# Mutations at the interface of an antibody Fv and a universal stress protein

The target is a nucleotide-binding universal stress protein of the UspA family from Propionibacteriales, possibly a single domain of it. The site comprises one face of a helix, a neighbouring strand and several loops.

Target sequence: MRLAVWVTEGTWPATIDAARDLIGDDQAEVMLIHVLEAGRPPREGFGSLMGRGRVRRSEEQLHQWSEEAAQQMLDQAAERLGRPATVRLETGFPERIVTAVADEVDYLVIGRDGDRSRLGPHSLGKHTRFVVDHAPCRVLLIWPGDVPSSGSLPPPPPDR

Starting Fv: VH: QVQLVQSGAEVKKPGASVKVSCKASGYTFTYHFINWVRQAPGQGLEWMGDIFPHNGKGQYDKKFQGRVTMTRDTSISTAYMELSRLRSDDTAVYYCARDRLNAEILTGMDVWGQGTTVTVSS VL: DIQMTQSPSFLSASVGDRVTITCRASQGIEKYLAWYQQKPEKAPKRLIYAASSLASGVPSRFSGSGSGTEFTLTISSLQPEDFATYYCQQIVDEPVTFGQGTKLEIK

Backbone model:
């Protein structure tokens, strides 16, 4: 069994637990992946303003800090999984990178990262919705916490 | 869900110091900036500085250099702002606010604490 | 430092009116501008980020536009709960700076 877990902030303890439950005692190749969104290059007024006595933050420095914090999160996820896994920290467009990873695995585990107060499509963030719609593998989609009641179900879309 | 809860109101004399706390919950505290912004009575918003809780690094507005220290304790998901040598014009409401850090980090402050009133009077 | 100037400082309007608030930056900030609403004795609330992106849970009557140095916040049909002070903010450069605010009063 080849399995990828899309590690995202606020969801990964649940998706790691779900991955462990799905594997059980079986043999599995597990990948844990997190994607840092690509930053924009500095523009006029940002890169040209050098303050006296202090170095202004650059996108390279902020990216480095993001990588350090994200790596710590991935290390914690790997520890929680409690079995060998390949850890990947990528930078780029999450929907493209994760969809490409989905082509390499049998299962992709994803957490609902949108509005979790109601049932419905808004429970998915925009990148997550894209991956769920386009992933060329089996998707295990997880509520990270309490599942909203069936009373929160939105009305069906208009018939066309 | 995502929440920043600040310490209670303080009354101080000129020359004293104040330390305001900001406890985060509902997200990964180390993954996002905490900003400190103040608002004097009847005035606008004034940025004081920030801290990145993962590494404890940040920047201060030059107006506060030498008087402000921003720290954090990651074990209790709490950020701190300490302002020393208080003057009467430091009377304000002090806010902490989260700024999400990712590839598109320039989205502004999406979650704010409730504010802490600091009154400096003799 | 990048100075942010709002106009008008005060605005009086009726429920149902279309309201426009402007914000000017002293130098180019591309689209890196946010708008905030603050009601009396409350913390600010983000309405708009990246000049035109609507924050989660914000009513669709709010919209933002602009880039570079000139930006607008528009309320298409003013509601009674929109009585507040509005601030723009640039986040391109340190120090982070806010506009001086626009107080919106309902007639």
């Amino acid at each position: 069994m080849r399995l990828a877990v899309w590690v995202t902030e606020g969801t990964w303890p649940a998706t790691i637990d779900a991955a462990r439950d799905l594997i059980g005692d079986d043999q599995a190749e597990v990948m844990l992946i997190h994607v840092l969104e690509a930053g924009r290059p500095p523009r006029e007024g940002f890169g040209s303003l050098m303050g006296r006595g202090r170095v202004r933050r650059s996108e390279e420095q902020l990216h480095q800090w993001s990588e350090e914090a994200a790596q710590q999160m991935l290390d914690q996820a790997a520890e929680r999984l409690g079995r060998p896994a390949t850890v990947r920290l990528e930078t780029g467009f999450p929907e493209r990178i994760v969809t490409a990873v989905a082509d390499e695995v049998d299962y992709l585990v994803i957490g609902r990262d949108g509005d979790r107060s109601r049932l419905g499509p808004h429970s998915l963030g925009k990148h997550t919705r894209f991956v769920v719609d386009h992933a060329p593998c089996r998707v295990l989609l997880i509520w990270p916490g309490d599942v909203p009641s069936s009373g929160s179900l939105p009305p069906p879309p208009p018939d066309r | 869900q995502v929440q920043l809860v600040q310490s209670g109101a303080e009354v101080k004399k000129p020359g004293a110091s104040v330390k305001v706390s900001c406890k985060a919950s509902g997200y990964t505290f180390t993954y996002h900036f905490i900003n400190w912004v103040r608002q004097a009575p009847g005035q606008g918003l004034e940025w004081m500085g920030d801290i990145f809780p993962h590494n404890g690094k940040g920047q201060y507005d030059k107006k506060f250099q030498g008087r402000v220290t921003m720290t954090r304790d990651t074990s209790i998901s709490t950020a701190y702002m300490e302002l020393s040598r208080l003057r009467s014009d430091d009377t304000a409401v002090y806010y902490c606010a989260r700024d999400r850090l990712n590839a598109e980090i320039l989205t502004g402050m999406d979650v704010w604490g409730q504010g802490t009133t600091v009154t400096v009077s003799s | 430092d990048i100075q942010m100037t709002q106009s008008p400082s005060f605005l009086s309007a009726s429920v149902g009116d279309r309201v426009t608030i402007t914000c000017r930056a002293s130098q180019g900030i591309e689209k890196y501008l946010a708008w905030y609403q603050q009601k009396p004795e409350k913390a600010p609330k983000r309405l708009i980020y990246a000049a035109s992106s609507l924050a989660s849970g914000v009513p669709s009557r709010f919209s933002g536009s602009g880039s570079g140095t000139e930006f607008t916040l528009t309320i298409s049909s003013l509601q009674p709960e929109d009585f507040a002070t509005y601030y723009c903010q640039q986040i391109v450069d340190e120090p982070v700076t806010f506009g001086q605010g626009t107080k919106l009063e309902i007639k």

All structures and effects on binding described here are computed, and none is measured in a laboratory. Numbering is sequential along each chain. Binder residues are marked VH or VL, and unmarked residues belong to the target.

At the start, VH Tyr31, VH Phe33, VH Phe52, VH His54 and VH Leu101 cover the helix from Leu62 to Gln72. CDR-H1 also meets Glu9, while VH Asp50 and VL Glu94 form salt bridges with Arg57.

## VH G58T

With VH G58T, the binder is predicted to outperform the starting design. Glycine at this CDR-H2 position makes no stable contact, and threonine only grazes Arg57, while VH Tyr31 exchanges Ala69 for Met73. So little contact hardly explains the gain, though threonine may stiffen the backbone. This variant becomes the running best.

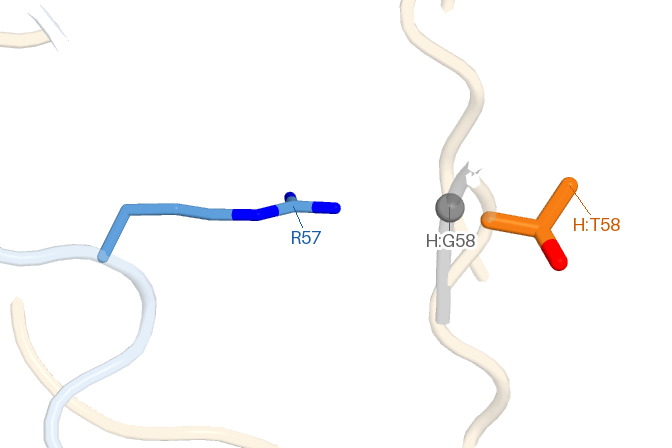
VH G58T beside Arg57, with the old residue in gray, the new in orange and the target's residues in blue. Throughout, dashed lines are the polar contacts of just the one model drawn; the text goes by what most predictions agree on, which may be fewer bonds.

## VH A103P

After VH A103P, the predicted affinity is lower. Alanine in CDR-H3 only brushes Glu37, whereas proline packs against Leu62 and His63. VH Asp99 gains a salt bridge to Arg57, but VH Gln59 loses Arg57 and VH Leu101 loses Trp65. In this background, those losses may outweigh the new contacts. Alanine stays.

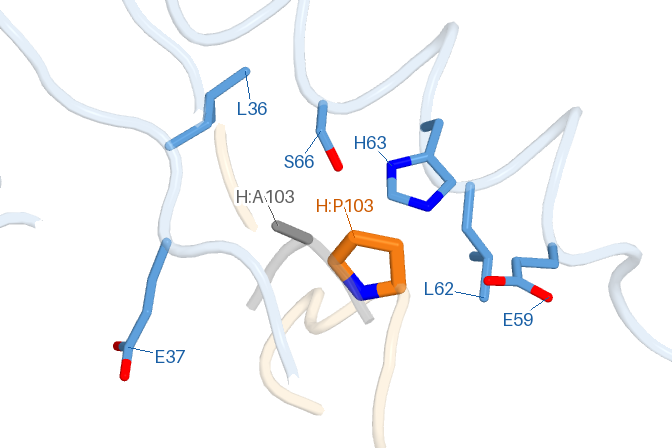
VH A103P near Glu37, Leu62 and His63.

## VH Y31V

For binding, VH Y31V is computed to be very harmful. The CDR-H1 tyrosine lies against Glu9, His34, Leu36, Ala70 and Met73 and hydrogen-bonds to His34. The variant cannot be placed reliably on the target and is dropped. Short, branched valine probably cannot reach across this patch.

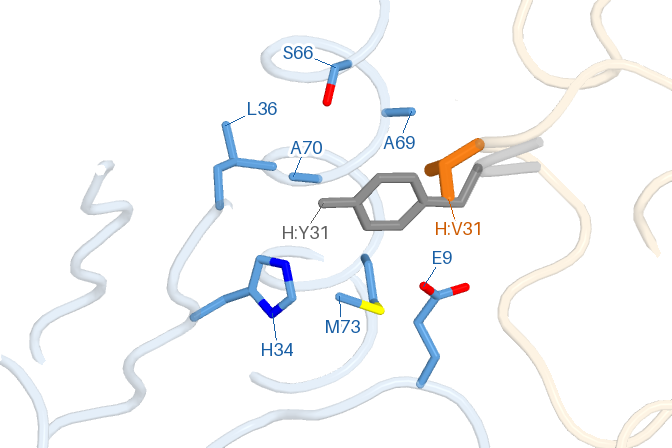
VH Y31V laid onto the earlier pose, among Glu9, His34, Leu36, Ala70 and Met73.

## VH Y27Q and VL Q27H

With VH Y27Q and VL Q27H, the modelled binder falls far below the running best. VH Tyr27 lightly touches Glu9 and Gly10, and VL Gln27 grazes Arg52, but neither replacement holds a contact. The pose shifts, and VH Thr28 and VH Tyr31 lose their packing with Glu9. VH Tyr27 may support the shape of CDR-H1, although this round cannot separate the mutations. Neither is kept.

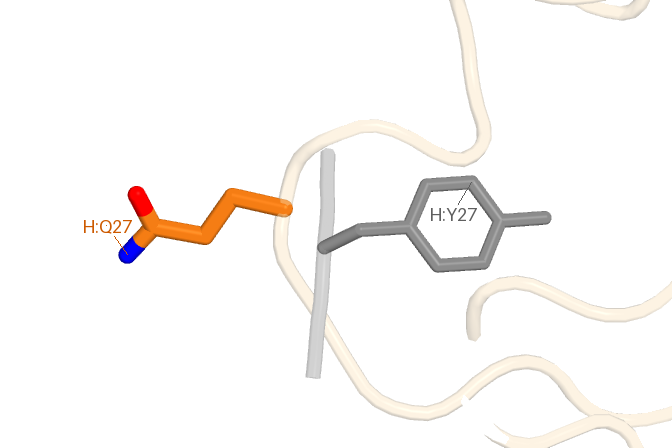
VH Y27Q, with no target residue close enough to draw.

## VH H32Y and VH A103P

After VH H32Y and VH A103P, the expected affinity is higher. VH Tyr32 packs and hydrogen-bonds with Glu9 as histidine does, and VH Pro103 again reaches Leu62 and His63. The Fv repositions, giving VH Thr28 hydrogen bonds to Trp12 and the Glu9 backbone, while VH Tyr31 loses its packing with His34 and Leu36.

Since proline alone is unfavorable, the larger aromatic ring may permit a pose that suits it. Both mutations are carried forward.

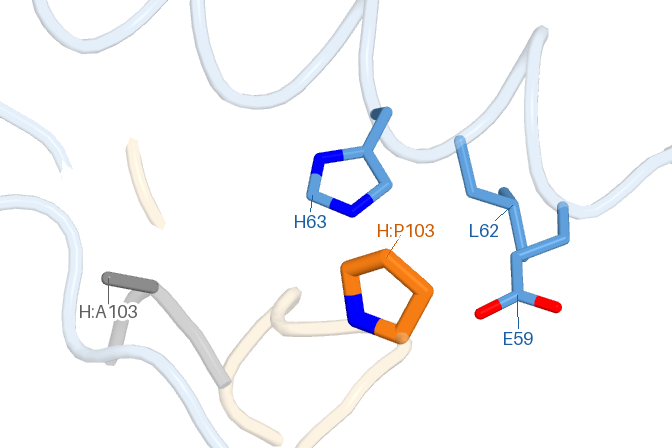
VH A103P in the new pose, beside Glu59, Leu62 and His63.

## VH Y31L and VH F33L

Together, VH Y31L and VH F33L are predicted to harm binding greatly. In the running best, VH Tyr31 covers Glu9, Ala69, Ala70 and Met73, and VH Phe33 lies against Arg57 and Trp65. No dependable pose emerges for the variant, which is discarded. Leucine is hydrophobic too, so shape may matter at one or both positions.

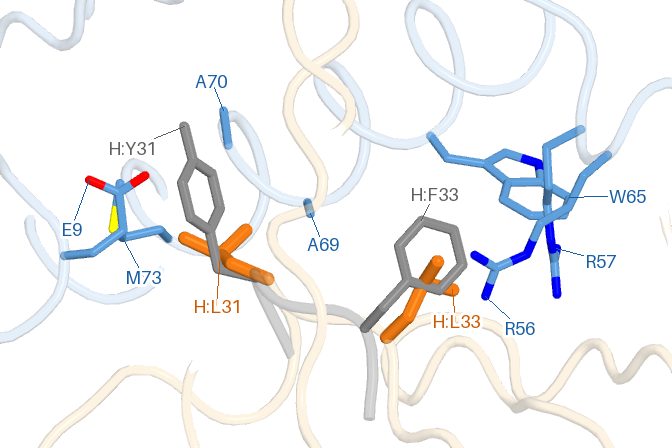
VH Y31L and VH F33L with Glu9, Arg57, Trp65, Ala70 and Met73.

## VL E94L

Carrying VL E94L, the binder is expected to underperform the running best by a wide margin. The CDR-L3 glutamate pairs with Arg57, whereas leucine rests against Arg56 and makes a backbone hydrogen bond with Arg54. CDR-H3 also loses contacts with Glu37 and His63. An acidic side chain probably suits this arginine-rich loop better, and glutamate is retained.

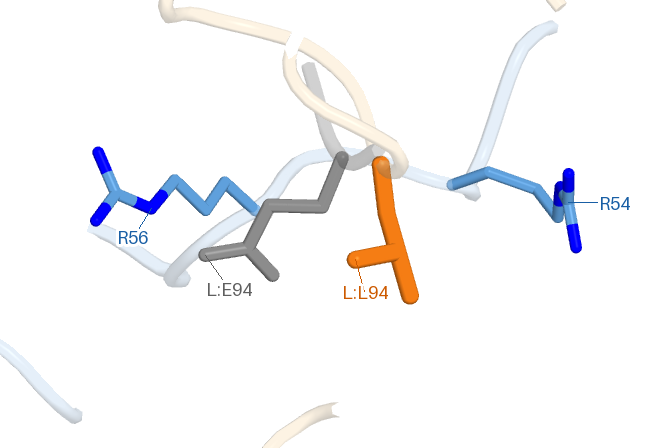
VL E94L beside Arg54 and Arg56.

## VH F33D and VL E30W

After VH F33D and VL E30W, the computed affinity is far lower. VL Glu30 has no lasting contact to lose, whereas aspartate removes the VH Phe33 ring that meets Arg57 and Trp65. Lost aromatic packing is a plausible cause, but the variant's pose is uncertain and the bulky tryptophan may contribute. Both are dropped.

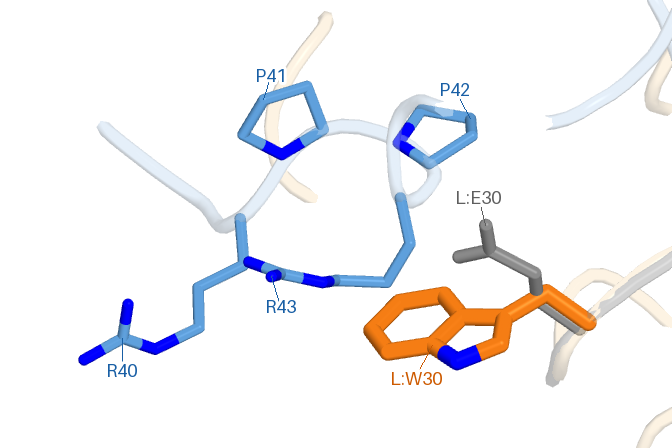
VL E30W laid onto the earlier pose, near Arg40, Pro41, Pro42 and Arg43.

## VH Y31M and VH I105L

For predicted binding, VH Y31M with VH I105L is beneficial. Methionine preserves the packing with Glu9, Ala69, Ala70 and Met73 without the His34 hydrogen bond. Its flexible, unbranched chain may fit where valine, and perhaps leucine, cannot. VH Leu105 keeps Glu37 and Gly39 but releases Ala38.

The hydrogen bond from VH Tyr32 to Glu9 disappears, as does the salt bridge from VL Glu94 to Arg57, so neither seems essential. The contacts do not explain the gain, and neither mutation can be credited alone. Both enter the running best.

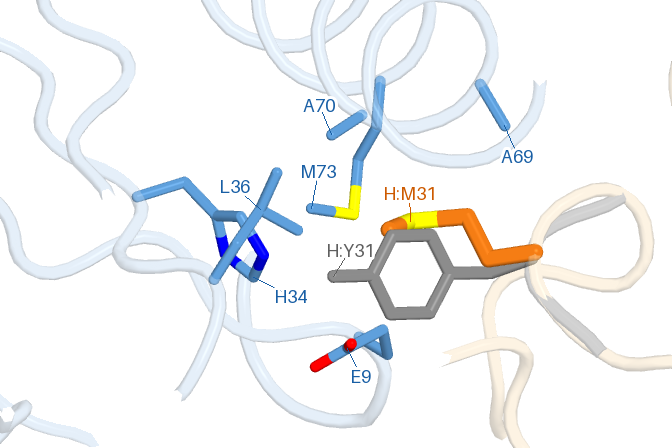
VH Y31M among Glu9, His34, Ala69, Ala70 and Met73.

## VH E104D and VL D93K

With VH E104D and VL D93K, the binder is predicted to underperform the running best. The shorter aspartate keeps the hydrogen bond to the Gly39 backbone and trades His63 for Ala38, yet remains near the like-charged Glu59. VL Asp93 skims Gly51, Arg54 and Val55, whereas lysine hydrogen-bonds to the backbones of Leu49 and Gly53. Losing His63, or adding positive charge near an arginine-rich loop, could be the cost. Neither mutation is kept.

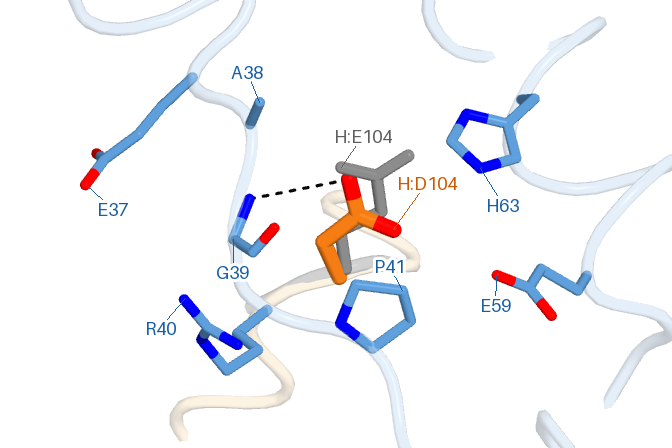
VH E104D near Ala38, Gly39, Glu59 and His63.

## VH H54F and VL Q27D

After VH H54F and VL Q27D, the modelled affinity is about the same. Phenylalanine covers Glu68, Ala69 and Gln72 as histidine does, but loses the hydrogen bond to Gln72. VL Asp27 gains a contact with Arg52. These changes may be minor or may cancel, and the running best stands.

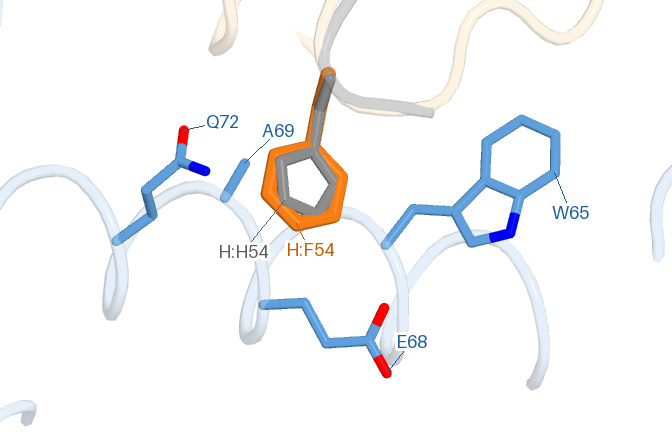
VH H54F beside Trp65, Glu68, Ala69 and Gln72.

## VH N55I and VH R100K

The pairing of VH N55I and VH R100K is computed to be very harmful to binding. VH Asn55 contacts Trp65, whereas isoleucine meets Gln64. Lysine fails to keep the salt bridge that VH Arg100 makes with Glu9. The Fv also shifts, breaking the hydrogen bonds from VH Thr28 to the Glu9 backbone. Either mutation could drive this movement, and both are discarded.

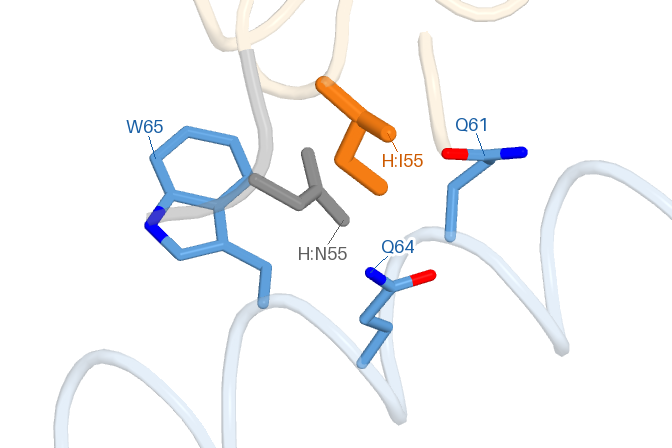
VH N55I near Gln61, Gln64 and Trp65.

## VH R100L

With VH R100L, the binder is expected to perform like the running best. Leucine gives up the salt bridge and scarcely reaches Glu9, so that ion pair appears dispensable. The previous round's decline therefore more likely reflects VH N55I or something particular to lysine. Arginine stays.

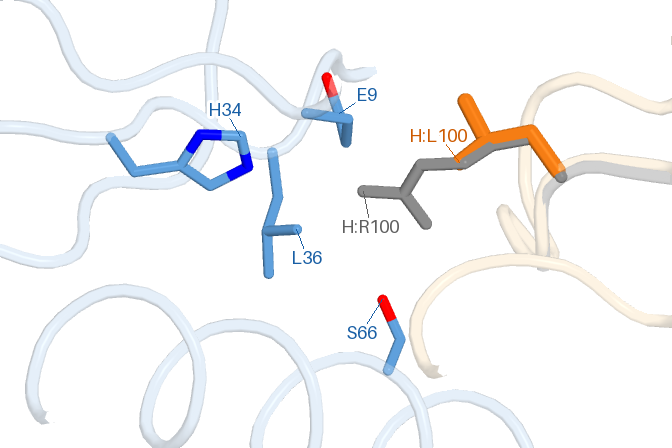
VH R100L with Glu9, His34, Leu36 and Ser66.

## VH Y27V and VH R100L

After VH Y27V and VH R100L, the predicted affinity is far lower. No reliable pose is found, and the pair is dropped. Because VH R100L alone is tolerated, the loss points to VH Y27V, at least in this combination. VH Tyr27 only brushes Glu9 and Gly10, which again suggests a structural role in CDR-H1.

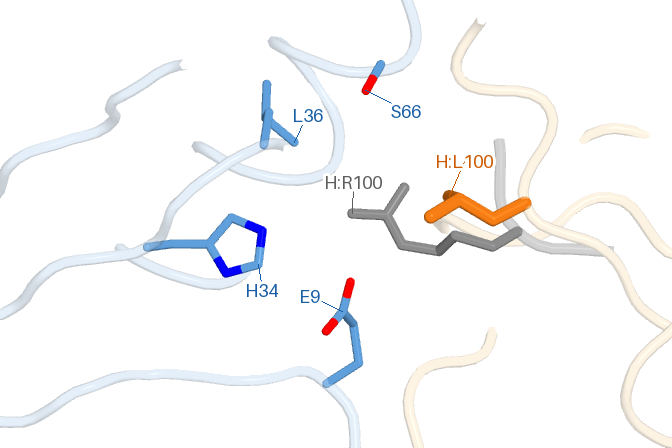
VH R100L laid onto the earlier pose, near Glu9, His34, Leu36 and Ser66.

## The overall best and what the predictions favor

The overall best carries VH Y31M, H32Y, G58T, A103P and I105L, and is predicted to bind far better than the start.

Final Fv: VH: QVQLVQSGAEVKKPGASVKVSCKASGYTFTMYFINWVRQAPGQGLEWMGDIFPHNGKTQYDKKFQGRVTMTRDTSISTAYMELSRLRSDDTAVYYCARDRLNPELLTGMDVWGQGTTVTVSS VL: DIQMTQSPSFLSASVGDRVTITCRASQGIEKYLAWYQQKPEKAPKRLIYAASSLASGVPSRFSGSGSGTEFTLTISSLQPEDFATYYCQQIVDEPVTFGQGTKLEIK

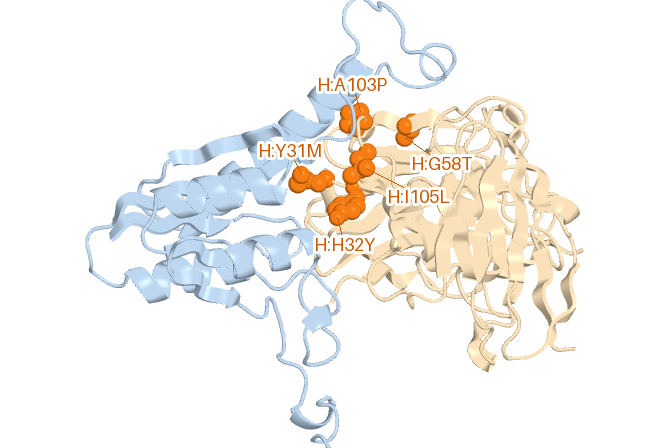
The final complex, with the target in pale blue, the binder in pale orange and side chains that differ from the start as orange spheres.

Along the helix, the predictions favor hydrophobic and aromatic coverage. This means a long side chain such as methionine at VH 31, rings at VH 33 and VH 52 against Trp65, and a ring at VH 54 near Gln72. VH Leu101 and VH Pro103 cover Leu62, with the proline favored only when accompanied by VH Tyr32. Threonine is preferred to glycine at VH 58.

Around the helix, the favored design holds the Glu9 backbone with VH Thr28, meets Glu37 and Gly39 with CDR-H3, and presents acidic VH Asp50 and VL Glu94 to Arg56 and Arg57.

The predictions argue against valine at VH 31 and leucine at VL 94. Less certainly, because the evidence comes from paired mutations, they also discourage replacing VH Tyr27, VH Phe33 or VH Asn55.